Variants of a minibinder against a Streptococcus pneumoniae N-acetyltransferase

Target sequence: MTATKMNAQEIIQFIANAEKKTSVKVTFEGQLATAVPSSVVKLGNVLFGDWKDVAPLLEGLVENQDYVVEQDARNSAVPLLDKRAINARIEPGAIIRDQVEIGDNAVIMMGAVINIGAEIGAGTMIDMGAILGGRAIVGKNSHVGAGAVLAGVIEPASAEPVRVGDNVLIGANAVVIEGVQIGSGSVVAAGAIVTQDVPENVVVAGVPARIIKEIDAQTQQKTALEDALRTL

Starting binder sequence: SNYTAADQARYDEVYAEYMETDQAEQALVAEMEASGEWTDEQEEELDALIDRAIELAKEIQELLKKFFQ

Predicted complex (target, then binder):
């Protein structure tokens, strides 16, 4: 759906113009005070709508006796991503806003938080509790470790988002600050704080992170051979 | 899907070791930063932990690919 994903400027306008709602689901018994307006969906004894439109219908009914209100947001304008058709594994408790692009066979683990405009390449794993800020980009076959943070940027549209390349490992609890570009094939060690761009095929570690070695072809080949032997 | 109960058991085992490895990396880096000195021995230990994490992350990735087959 690349034609429907918004660019940076469109996201800014979407947020600025979106109607802020307090969406509720109400299960009720008894007679509603007035006719249901077109802004509210009624299915049997269940109402869906903005609280300002639903509350008048409940006049005369007693909360927690005649009806129960379910809610989880207040004056919120940005919906969550519709996940039903995404060809990826998305675990319970992941919070993913709309306008997030998720490639095929990605895995999004429990408690991941992914803000508007982020992009996740095919085969990439976003591990438990990882945070992708607005417009953060992760390439293919990468791993964003548990609790890691990729800083976000929404405004201005010209601001460079965090970009993580292909085949990158971001270790647990690492932080990548706003605007940083991480080259493909690189590794950010667990707990590192990355404040500068990272070239391709290096390992960075520490606070602030610094290059501690380069990843060569022999290291990559050794890992592939060891994996092959494990399948015997 | 060709993803079996044995694959899930292996995933759980590999993921547990991966998390332990990441925890060891964080602990070592915290020690190295607190002391203000990165000794050659500590750098070698960190390097070994990172190499192991890379191996484990790649196995996790391969198992997850099988999940989608």
């Amino acid at each position: 759906m690349t034609a429907t994903k918004m660019n940076a400027q469109e996201i800014i306008q979407f947020i600025a113009n979106a109607e802020k709602k307090t969406s509720v689901k109400v299960t009720f018994e008894g007679q509603l005070a007035t006719a249901v307006p077109s802004s509210v969906v009624k299915l049997g004894n269940v109402l869906f709508g903005d609280w300002k439109d639903v509350a008048p219908l409940l006049e005369g009914l007693v909360e927690n006796q005649d009806y129960v209100v379910e809610q989880d947001a207040r004056n919120s304008a940005v919906p969550l991503l519709d996940k039903r058709a995404i060809n990826a594994r998305i675990e319970p408790g992941a919070i993913i806003r709309d306008q997030v692009e998720i490639g095929d066979n990605a895995v999004i683990m429990m408690g991941a938080v992914i803000n508007i405009g982020a992009e996740i390449g095919a085969g990439t794993m976003i591990d438990m509790g990882a945070i992708l800020g607005g417009r953060a980009i992760v390439g293919k076959n990468s791993h964003v470790g548990a609790g890691a943070v990729l800083a976000g940027v929404i405004e201005p549209a010209s601001a460079e988002p965090v970009r993580v390349g292909d085949n990158v490992l971001i270790g647990a609890n690492a932080v990548v600050i706003e605007g940083v570009q991480i080259g493909s094939g690189s590794v950010v060690a667990a707990g590192a704080i990355v404040t500068q761009d990272v070239p391709e095929n290096v390992v960075v570690a520490g606070v602030p992170a610094r290059i501690i070695k380069e990843i060569d072809a022999q290291t990559q080949q050794k890992t592939a051979l060891e994996d092959a032997l494990r399948t015997l | 899907s060709n993803y079996t109960a044995a694959d899930q058991a292996r995933y759980d085992e590999v993921y547990a070791e991966y998390m332990e490895t990441d925890q060891a990396e964080q602990a070592l880096v915290a020690e190295m930063e607190a002391s203000g000195e990165w000794t050659d021995e500590q750098e070698e230990e960190l390097d070994a932990l990172i190499d192991r994490a890379i191996e484990l992350a790649k196995e996790i990735q391969e198992l997850l690919k099988k999940f989608f087959q």

The target was 2,3,4,5-tetrahydropyridine-2,6-dicarboxylate N-acetyltransferase from Streptococcus pneumoniae serotype 2. The 69-residue binder laid two helices across a site built mostly from strands and loops. All structures and binding effects described here were computed, and none is an experimental result.

Binder helix 1 ran from target D127 and M128 to loops rich in alanine and glycine, where it hydrogen-bonded to exposed backbone. W38, in the binder's connecting loop, rested against target A205, G206, R210 and I212. Helix 2 paired with target K213, crossed the nonpolar side chains of V203, V187, L169, M125 and V107, and ended beside R89. Each variant was made from the baseline, the best design up to that point, and compared with it.

Q61I, in helix 2, was predicted to be severely damaging. The glutamine had hydrogen-bonded to the backbone of target N141, which an isoleucine side chain cannot do, and I61 instead lay against target L229 and L232. Binder E33 also lost its bond to the target V207 backbone, and binder D47 its salt bridge with target K213. The new nonpolar contacts apparently could not make up for these polar ones, and Q61 was retained.

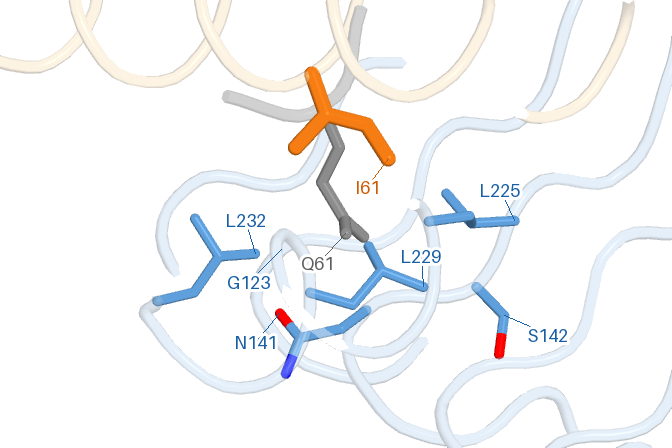
Q61I is shown with the old side chain in gray, the new one in orange, and target residues including N141, L229 and L232 in blue. Here and below, any dashes link polar atoms that lie close in one sampled model; a bond that most other predictions lack is treated as absent in the text.

Q26M, in helix 1, was predicted to be tolerated, with no real gain, and was not adopted. Methionine gave up the glutamine's hydrogen bond to target N173 but stayed against N173 and A190, and also reached A172 and G191. The broader packing may have offset the missing bond.

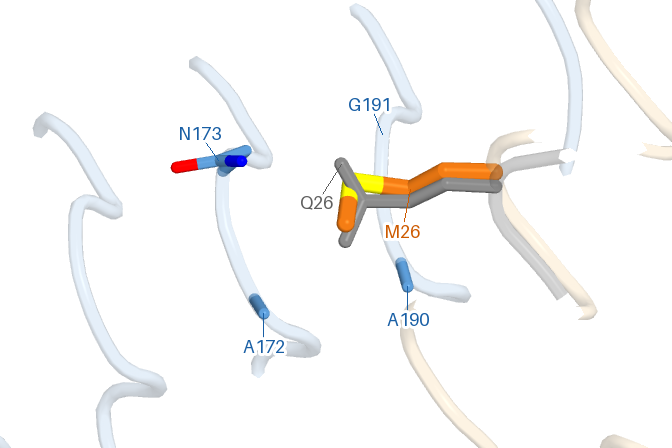
Q26M is shown with target A172, N173, A190 and G191.

A57Q, in helix 2, gave a poorer predicted binder and was set aside. Alanine had touched target L169, and glutamine kept that contact while adding packing and a hydrogen bond with target H143. Farther away, the salt bridge from binder E33 to target R210 was lost, as was the contact of binder W38 with target A205. The local gains did not explain the result, although the longer side chain may have shifted how the binder sat.

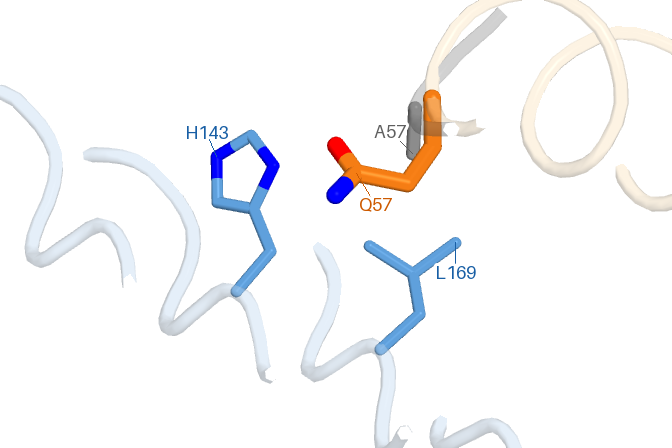
A57Q is shown beside target H143 and L169.

E55R, also in helix 2, left predicted binding about the same, so the baseline stood. The glutamate had made no consistent contact with the target, whereas arginine reached target T223, D227 and R230. This placed its positive charge near that of R230, and binder W38 lost contact with target G206 and R210. Gains and costs plausibly cancelled.

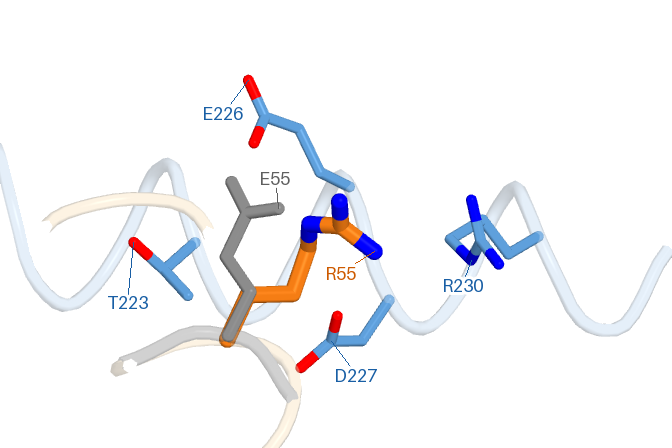
E55R is shown with target T223, E226, D227 and R230.

F67W, near the end of helix 2, was predicted to be advantageous and entered the baseline. Both rings lay against target R89. Tryptophan generally offers arginine a broader, more electron-rich face than phenylalanine does, but no new partner appeared, and the contacts did not establish the reason for the gain.

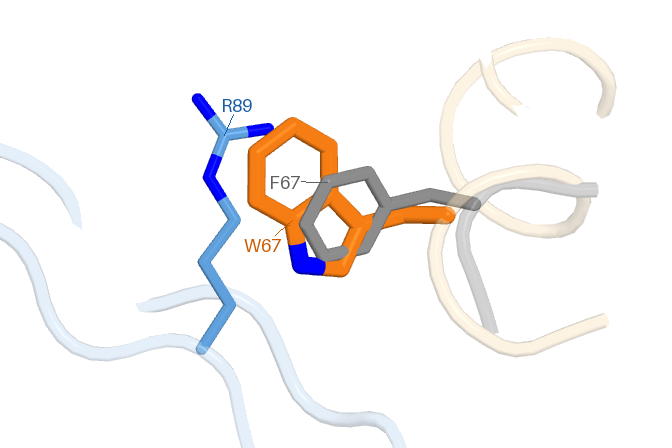
F67W is shown next to target R89.

D22E, V29Q and A57N, made together, produced a better predicted binder, and all three were carried forward. In helix 1, E22 preserved the aspartate's hydrogen bond to the target A172 backbone and its contacts with A172 and A190. Binder V29 had only grazed target G206, while Q29 lay against it and hydrogen-bonded to the backbones of A190, G191 and G206. An amide suits such loops, whose small residues leave the backbone accessible. In helix 2, N57 kept the contact with target L169 and bonded to H143, much as the unfavorable glutamine had, but with a shorter side chain. The gain could not be assigned to any one edit.

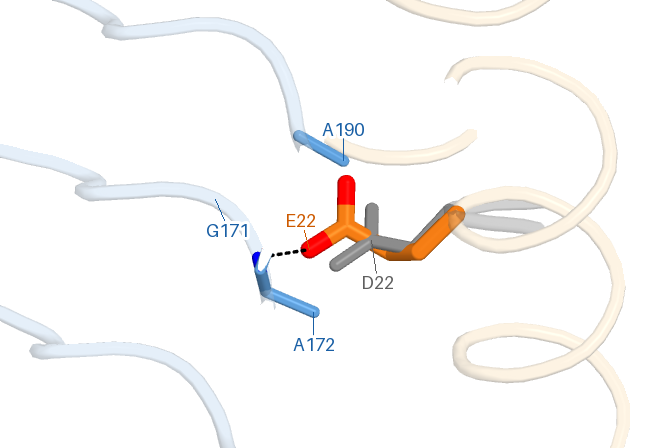
D22E is shown with target G171, A172 and A190.

Q29K was predicted to be damaging, and the glutamine stayed. Lysine still touched target G206 and bonded to the G191 backbone, but the hydrogen bonds to A190 and G206 disappeared. A lysine side chain can only donate hydrogen bonds, whereas an amide can also accept them, which may be why glutamine bridged these loops better. A new salt bridge between binder K65 and target D227 evidently did not compensate.

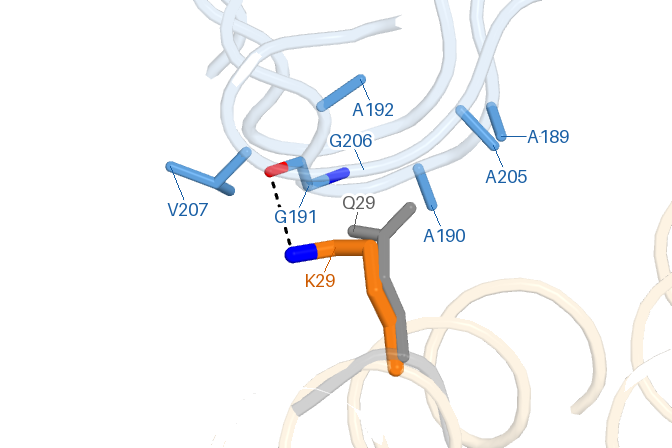
Q29K is shown among target residues including A190, G191 and G206.

With I50F, in helix 2, the design was a poorer predicted binder, and the edit was dropped. Phenylalanine kept the isoleucine's contacts with target A189 and V203 and extended to I212. On helix 1, however, M19 lost contact with target A146, and E25 lost its bond to the target A190 backbone. The bulkier ring may have disturbed the fit of the neighboring helix.

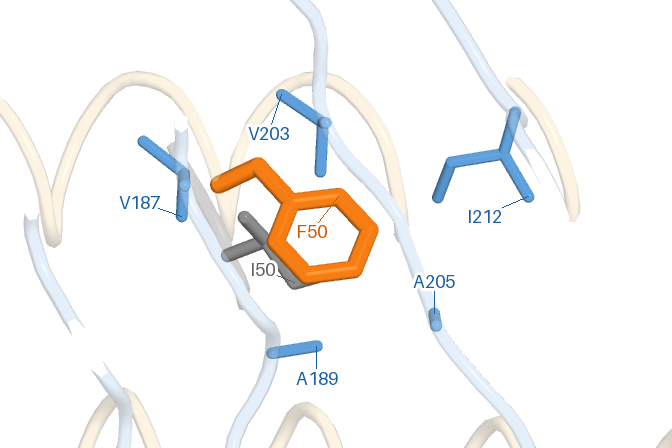
I50F is shown with target V187, A189, V203, A205 and I212.

E62Y, in helix 2, was predicted to be neutral and was not kept. The glutamate had formed a salt bridge with target R230 while sitting near the like charge of target D227. Tyrosine touched target A228 and L232 instead. Removing an attraction and a repulsion together may have left little net effect.

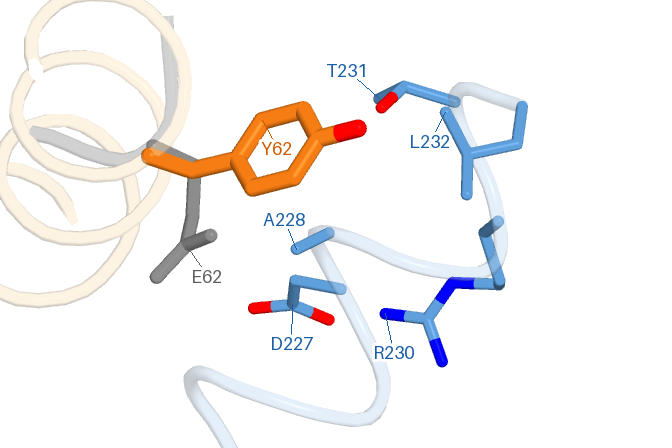
E62Y is shown with target D227, A228, R230, T231 and L232.

E62A was likewise predicted to be tolerated, leaving the baseline unchanged. Alanine removed the same charge interactions and touched target L229. The similar outcomes for acidic, aromatic and small side chains suggested that this position contributed little.

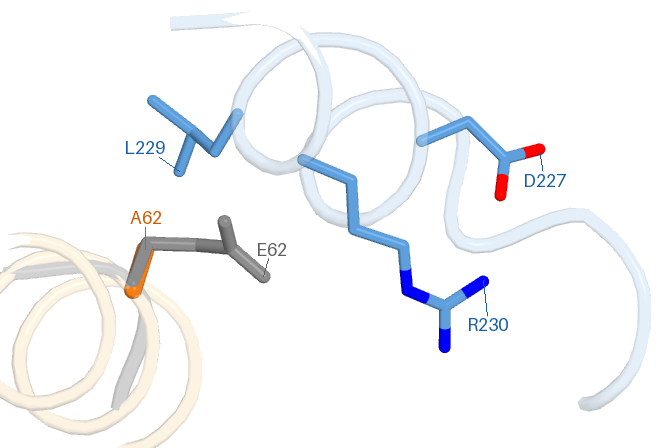
E62A is shown with target D227, L229 and R230.

D47S, in helix 2, gave a slightly better predicted binder and became the baseline. Serine replaced the aspartate's salt bridge to target K213 with a hydrogen bond, while binder D51 still paired with that lysine. Some helix 1 contacts were lost, including the bond from Q29 to the target A190 backbone. A second acid near K213 thus seemed unnecessary, although the contacts did not account for the small gain.

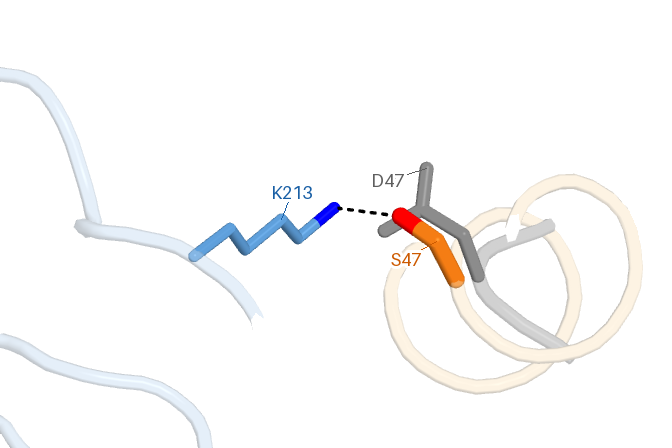
D47S is shown beside target K213.

E25Y, in helix 1, was predicted to be damaging and was not carried forward. Tyrosine lay against target A189 and A190 but lacked the glutamate's hydrogen bond to the A190 backbone. Nearby, binder Q26 lost its bond to target N173, and binder Q29 its bonds to target G191 and G206. The ring probably disrupted the polar network along this stretch of the helix.

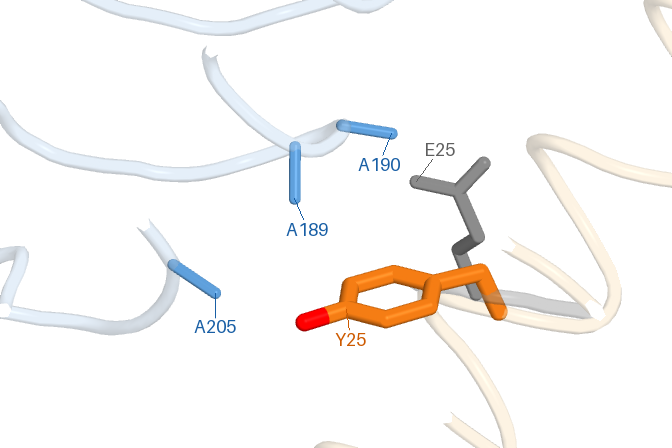
E25Y is shown with target A189, A190 and A205.

E62Y, repeated on the baseline that now contained S47, again made little difference to predicted binding and was not adopted. Here the glutamate sat near target D227 without a salt bridge to R230. Tyrosine touched target T231, and binder K58 gained hydrogen bonding to target Q220. Even relieving the apparent repulsion brought no clear benefit, consistent with a permissive position.

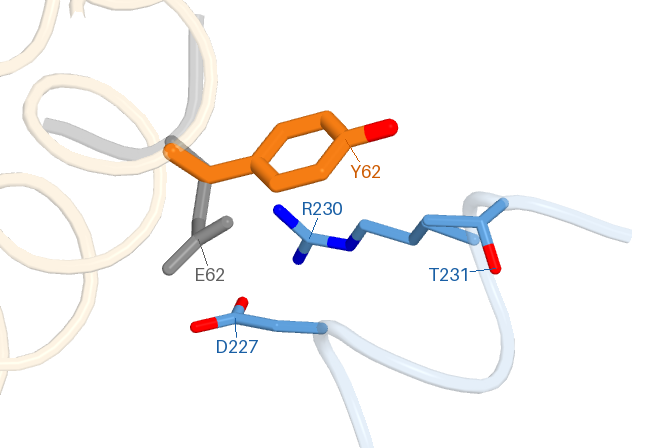
E62Y is shown with target D227, R230 and T231.

W67Q was predicted to be tolerated but offered no advantage, so tryptophan remained. Glutamine exchanged the ring's packing against target R89 for a hydrogen bond to the same residue. An aromatic side chain therefore did not appear essential. Tryptophan and glutamine both carry a polar group that phenylalanine lacks, but the contacts did not show whether this underlay their ranking.

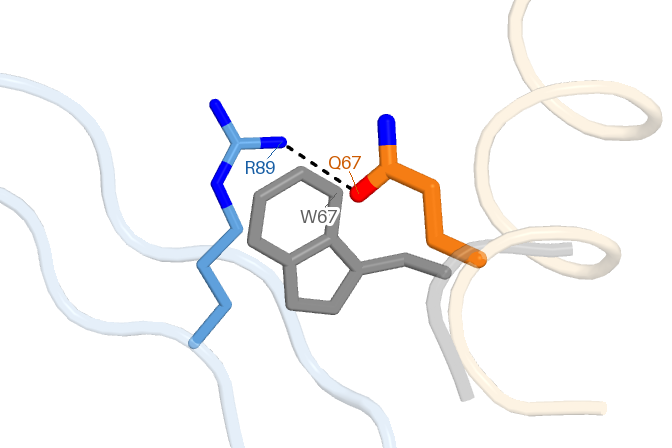
W67Q is shown next to target R89.

The best design overall carried D22E, V29Q, D47S, A57N and F67W. It was a far better predicted binder than the starting design, and its interface was modelled with confidence.

Final binder sequence: SNYTAADQARYDEVYAEYMETEQAEQALQAEMEASGEWTDEQEEELSALIDRAIELNKEIQELLKKWFQ

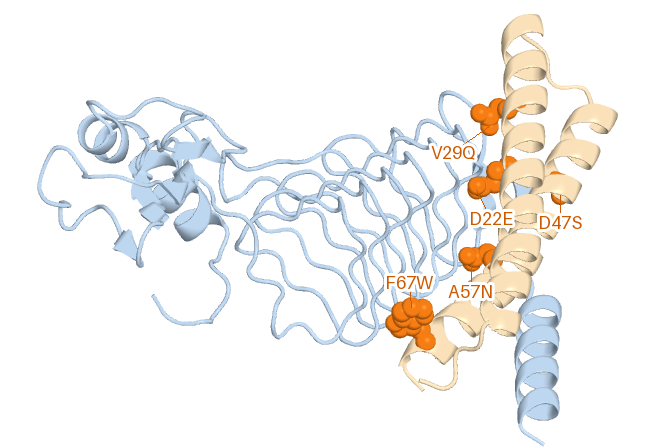
The final complex is shown with the target in pale blue, the binder in pale orange, and the side chains that differ from the start as orange spheres.

Against this target, the predictions favored polar side chains that reached exposed loop backbone. Binder Q61 bonded to target N141, E25 to target A190, and Q29 to target G191 and G206, and the replacement tried for each was predicted to be damaging, most severely at Q61. Binder E22 and E33 made similar bonds to target A172 and V207. Facing the nonpolar patch at target A189 and V203, isoleucine was preferred to phenylalanine at binder position 50. Binder Y15, Y18, W38, I54, L64 and F68 supplied further packing, and E43 and D51 paired with target R210 and K213, although none of these was varied.

The predictions also favored tryptophan or glutamine at binder position 67, against target R89, and slightly favored serine at position 47, beside target K213. At position 57, facing target H143, asparagine belonged to a favorable combination, whereas glutamine alone was unfavorable. Binder positions 26, 55 and 62 tolerated the alternatives tried. The changes to avoid were those that traded backbone hydrogen bonds for nonpolar contact or a positive charge, or that added bulk at the expense of contacts elsewhere in the interface.